The target was protein MIX23, with the sequence: MDLTQRVECADFQLFQANLKVMRDIDDKIINTLNSKLPTNFSRNDVNPSTTCKELFTELSSTYAHREKVIKGCITLSANRIKLLAGEKDADPDNASILKDLRKEQTKLRMLQSELGVEEVVKERSLKVFQERCRAYYKP

The starting binder was an antibody Fv, with the sequence: VH: QITLKESGPTLVKPTQTLTLTCTFSYFSFSLFLRAMSWIRQPPGKALEWLASILTDDTKYNNPSLKSRLTVTKDTSKNQVVLTMTNMDPVDTATYYCARGRILYLFRFFFDVWGQGTLVTVSS VL: DIQMTQSPSSLSTSVGDRVTITCRASQGISDYLAWYQQKPGKAPKLLIYAADNLESGVASRFSGSGSGTDFTFTISSLQPEDVATYFCQQGYSESLTFGQGTKLEIK

Co-folded model of the target and the binder:
């Protein structure tokens, strides 16, 4: 189990802040798709096919990484819940164990909610991409 | 296809300042958050990252060389410029321009590379 | 700086063989690890990003795995055009570093 991943997942508030930063790429992709497909205004302009390919590459790589990070944190949280449940069975009146278990269960539900948000964001972004780019680039 | 091309002197004398220009085609630096980067490779040795400049002007420099490096961009010319002061024979290397695709904050990987230019530092 | 150590430094094997190259970071880097191929006289080419994601247009015989400090790059069935030097790069810290490389040859 990766020690760095445990640290990144342990503070859920920090994890959510990092996830918001990662999701800023989606907002930029949507803005580019809706307003900025290239026109021939300058020597350095790009064509729509190149722009659409670059946007799809960024969209795909961002989703792949974010999904992995969220699923990794879900796995770590689920494993910690199993350990805490075993400790509860061995010492059922320990208030500290019960508090930790409830806190971790809440965190797991929030992580699963974040994975649901990813699916919605992915579907919306891919729909906009297909609408704007299908004439220029089909992955 | 997206291309990067390094230009500048191929021979520099010790103590002189090296100025290299990277010109890129077929993508707009202003449309994408990217890390335009300079990386060098001495003959027969490992690659060494030098500096990066992001679309938003954020700059990162190799700490061991920070006092010698300046990276700037000119978006209207699709250019990124590296200036490296006080050149020494140990700085002889192939210098590459590379584009970083950003995964998270300053975490990026180099998805497009120029062909490189050999810079020799000698008397 | 984060030190990136590759193993082996060179490797000679036969067409069709499975090739495995490892990269070890001096501290945890999560999954912020890339693999590159560099042929003689040419610029590097990105093959794998974020430890295990295949770059678009790269052959499916290339793969990566690992997280934290230990990473593995695999060619499932070596082809003649795969003769090159392979190296890793960490993108975790603000001071990016590369492994020293592994030279791959065919017997």

The site consisted mainly of target helices, flanked by a loop running through F41 to V46. Acidic E54 and E58 formed salt bridges with VH arginines, while K68 paired with VL D31 and VL D52. Binder residues carry the prefix VH or VL, target residues carry none, and numbering is sequential along each chain. All structures and outcomes were computed predictions rather than measurements, and may not reflect real binding. Each design was built on and compared with the best so far, termed the reference.

## Design 1: VH S28D

In CDR-H1, VH S28 only grazed V46. Substitution with aspartate was predicted to improve affinity, and this design became the reference. VH D28 rested against V46, while VH L31 gained contact with T32 and VL S67 a hydrogen bond to D2. The benefit may have come from a closer fit along the target loop.

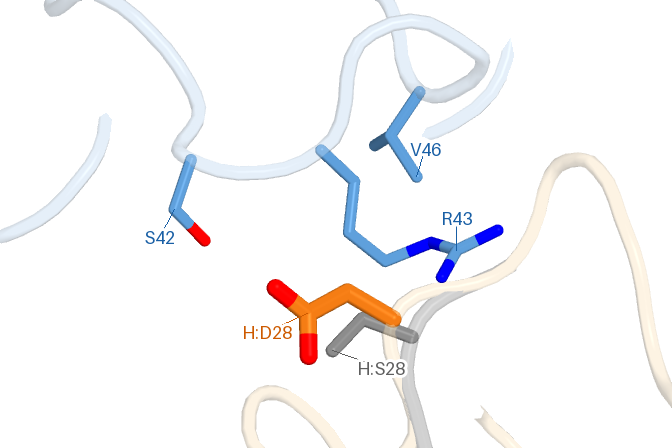
VH S28D beside target S42, R43 and V46, with the old side chain in gray, the new one in orange and target residues in blue. Dashes in these pictures mark polar contacts in a single prediction; some don't hold up in repeat predictions, and the text doesn't count them.

## Design 2: VH L31G

VH L31 lay against T32, K36 and F41 and made a backbone hydrogen bond to T32. Glycine was predicted to make the Fv a far poorer binder than the reference. The complex could not be modelled reliably. Removing the leucine probably stripped away nonpolar surface that bridged a target helix and the adjacent loop.

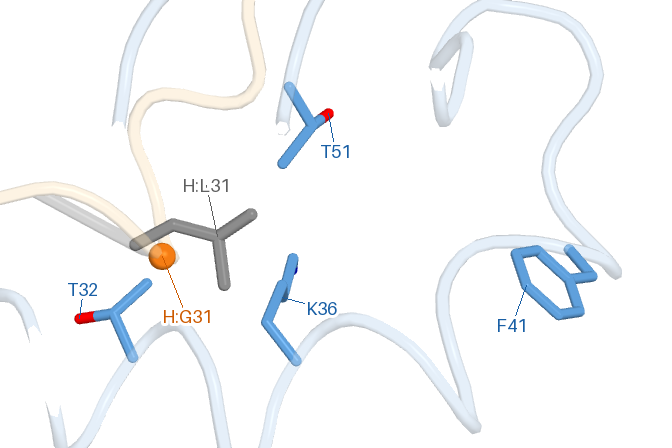
VH L31G with target T32, K36, F41 and T51.

## Design 3: VH D28E

This substitution lengthened the acidic side chain resting on V46 by one methylene. The variant ranked far below the reference for predicted binding, and its placement on the target was uncertain. Since serine and aspartate were both accommodated, the position seemed to require a short side chain.

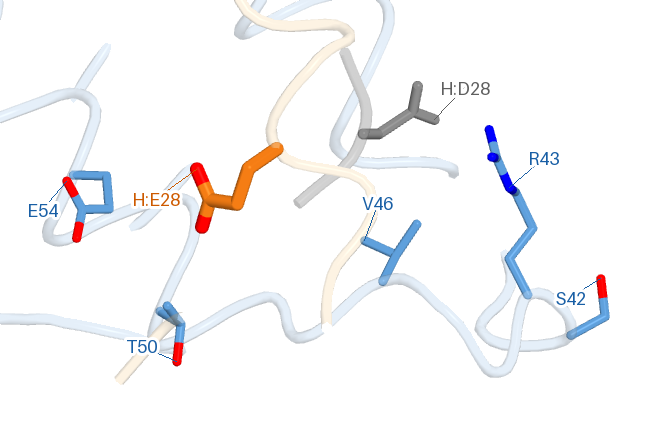
VH D28E with target S42, R43, V46, T50 and E54.

## Design 4: VL G28S

VL G28, in CDR-L1, made marginal contact with T4. With serine there, modelled association was on par with the reference, which was retained. The serine formed a hydrogen bond to T4, but this may merely have replaced similar bonds to water.

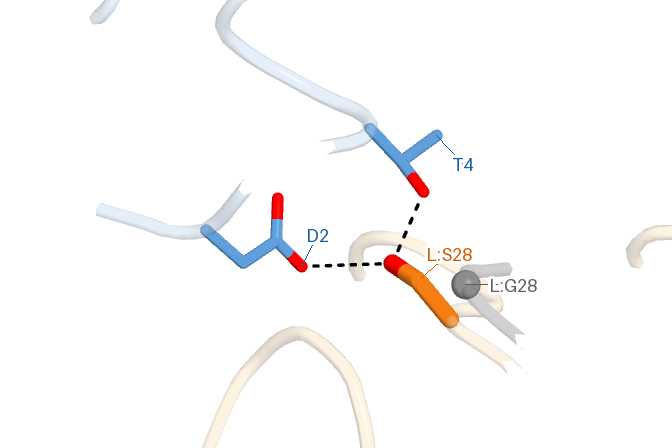
VL G28S with target D2 and T4.

## Design 5: VL Y32T

VL Y32, also in CDR-L1, packed against H65. The predicted outcome of introducing threonine was a loss of affinity, and no dependable binding mode emerged. Threonine retains a hydroxyl, but its short, branched side chain probably could not cover the histidine as an aromatic ring could.

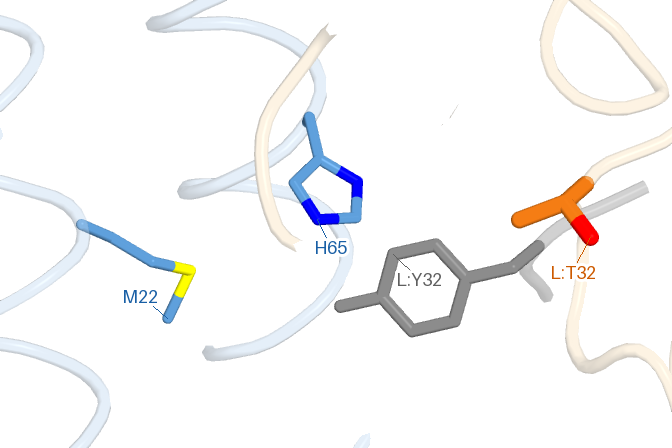
VL Y32T with target M22 and H65.

## Design 6: VH Y26G

In CDR-H1, VH Y26 leaned on the loop residue D45 and formed a backbone hydrogen bond with it. Glycine was predicted to weaken affinity. VH G26 only brushed D45 and T50. VH D28 gained a hydrogen bond to N40 and a salt bridge with R43, and VH L31 reached N40, but these apparently did not make up for the lost hold on D45.

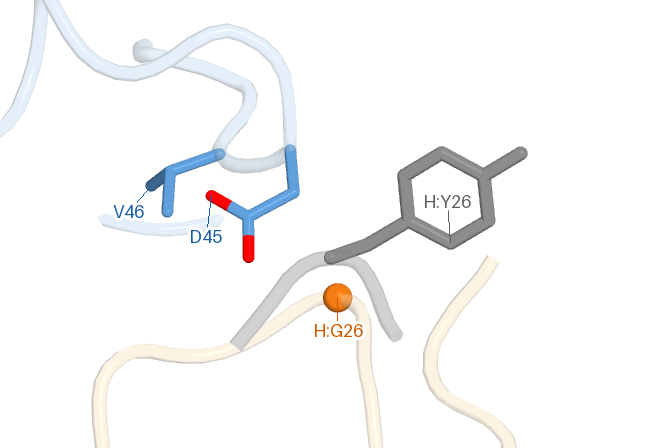
VH Y26G with target D45 and V46.

## Design 7: VH F27T

The neighbouring VH F27 had only glancing contact with R43, V46 and E54. Threonine was expected to leave a much poorer binder than the reference, and no reliable arrangement of the complex was obtained. Such light contacts did not explain so large an effect; the phenyl ring may instead have supported the shape of CDR-H1.

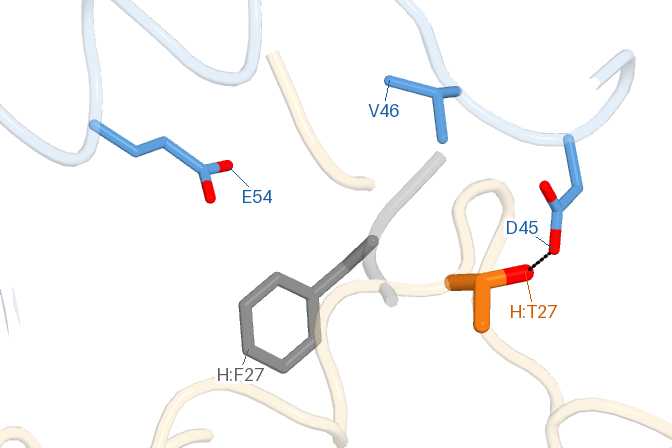
VH F27T with target D45, V46 and E54.

## Design 8: VH F32Y

VH F32 sat against T51, E54 and L55 on a target helix. The tyrosine variant ranked level with the reference for computed binding and was not carried forward. Its ring still met E54 and L55, although contact with T51 and the hydrogen bond from VL S67 to D2 lapsed. The shared aromatic ring seemed to matter more than the hydroxyl.

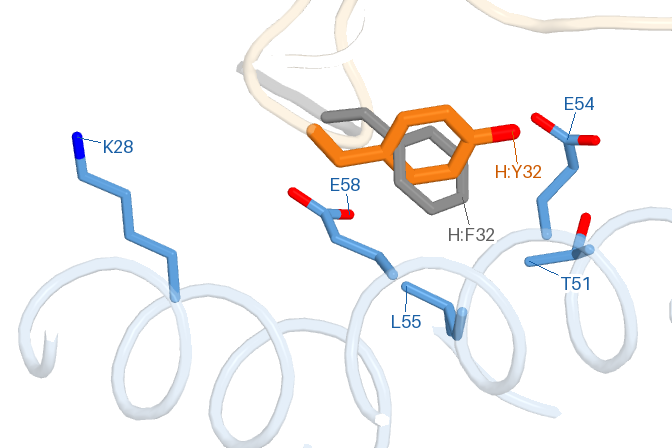
VH F32Y with target K28, T51, E54, L55 and E58.

## Design 9: VL N53L

VL N53, in CDR-L2, lay just within reach of A64 and K68. With leucine, predicted association was strongly favored over the reference, and this design took its place. VL L53 packed against A64 and H65, and a close approach between the like charges of VH D111 and E54 disappeared. Leucine probably suited the alanine methyl and histidine ring better than a polar amide, which is costly to remove from water.

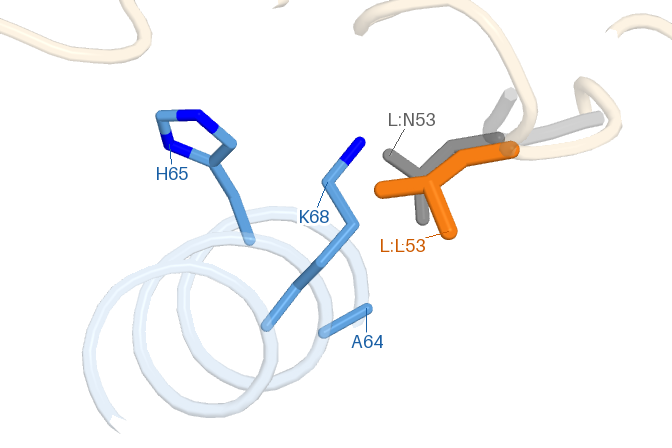
VL N53L with target A64, H65 and K68.

## Design 10: VH F110L

VH F110, in CDR-H3, had no persistent contact with the target. Leucine brought a predicted gain of affinity and was incorporated into the reference. It likewise stayed off the target, and VH D28 lost a hydrogen bond to S42, so contacts did not account for the gain. An indirect effect on packing within the Fv was possible.

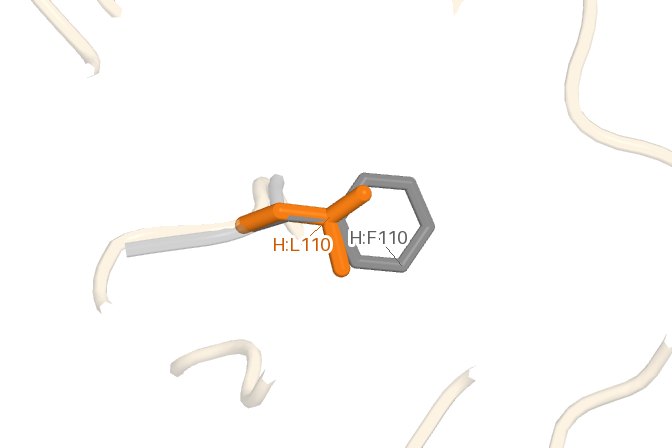
VH F110L, with no target residue close enough to be drawn.

## Design 11: VH F106Y

VH F106, another CDR-H3 residue, did not consistently touch the target. Tyrosine was predicted to leave affinity as it was, and the reference stood. The new ring found no lasting partner on the target, which may explain the tolerance. The hydrogen bond from VL S67 to D2 was again lost without evident cost.

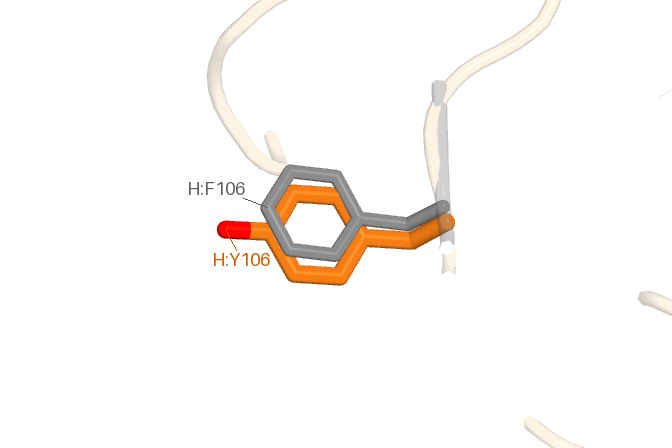
VH F106Y, with no target residue near enough to show.

## Design 12: VH F108Y

VH F108, in the same loop, also lacked a stable target contact. With tyrosine, the Fv was predicted to bind about as well as the reference, which was kept. VH Y108 did not engage the target either, so its hydroxyl presumably had little to contribute.

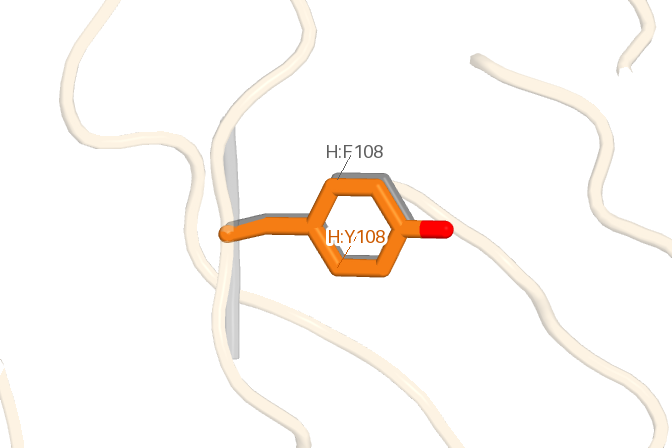
VH F108Y, with no target residue within drawing range.

## Design 13: VL Y32D

Here aspartate replaced the tyrosine lying against H65. The variant ranked far lower than the reference for predicted binding. VL D32 made no sustained target contact, and the Fv shifted: VH F32 left T51 and met I25, I29 and E58, while VH I2 lost E54 and VH L31 lost F41. Together with the threonine result, this suggested that the ring helped position the binder, a role neither small polar residue could fill.

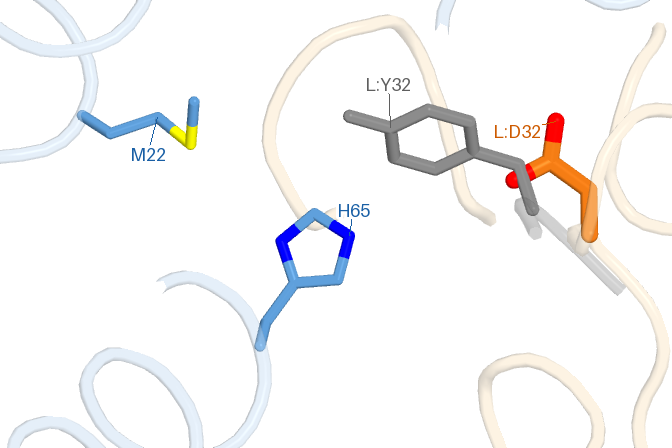
VL Y32D with target M22 and H65.

## Design 14: VH L33Y

VH L33, in CDR-H1, skimmed K28 and E58. With tyrosine, modelled association matched that of the reference, and the substitution was not retained. VH Y33 settled against K28, and VH L31 gained a backbone hydrogen bond to T32. The contacts did not reveal why these additions brought no benefit.

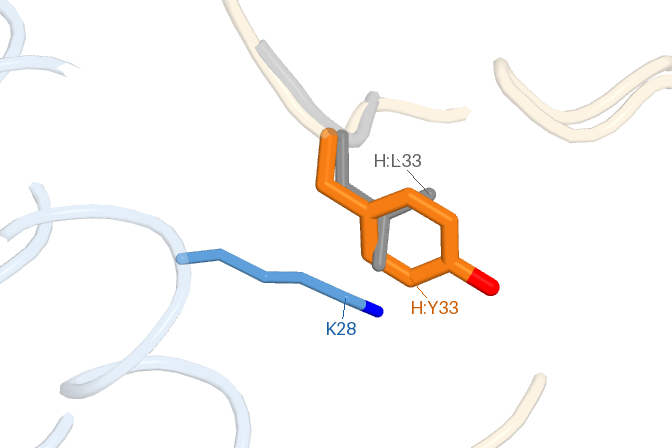
VH L33Y with target K28.

## The resulting interface

The best design overall combined VH S28D/F110L with VL N53L. It ranked far above the start for predicted binding, and its interface was modelled with confidence.

Its sequence was: VH: QITLKESGPTLVKPTQTLTLTCTFSYFDFSLFLRAMSWIRQPPGKALEWLASILTDDTKYNNPSLKSRLTVTKDTSKNQVVLTMTNMDPVDTATYYCARGRILYLFRFFLDVWGQGTLVTVSS VL: DIQMTQSPSSLSTSVGDRVTITCRASQGISDYLAWYQQKPGKAPKLLIYAADLLESGVASRFSGSGSGTDFTFTISSLQPEDVATYFCQQGYSESLTFGQGTKLEIK

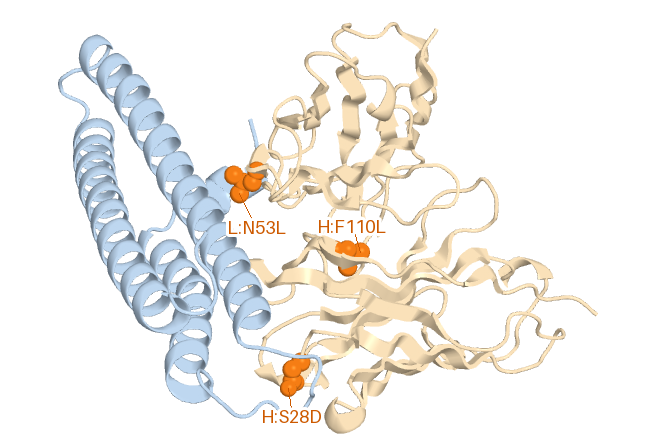
The whole final complex, with the target in pale blue, the binder in pale orange and side chains differing from the start as orange spheres.

The modelled interface paired complementary charges: VH R34 with E54 and E58, VH R99 with E54, and VL D31 and VL D52 with K68. VH Y104 covered N18, V21 and M22. These binder positions were never varied, so their importance was inferred from contacts alone.

Among the residues compared, the predictions favored leucine at VL 53 against A64 and H65, tyrosine at VL 32 against H65, and either phenylalanine or tyrosine at VH 32 against E54 and L55. Along the target loop they favored tyrosine at VH 26, phenylalanine at VH 27, the short acid aspartate at VH 28 and leucine at VH 31. Away from the target, leucine was preferred at VH 110, while extra hydroxyls on VH F106 or VH F108 offered nothing. They disfavored shrinking VH Y26, VH F27 or VH L31, lengthening VH D28, and exchanging VL Y32 for a small polar or acidic residue.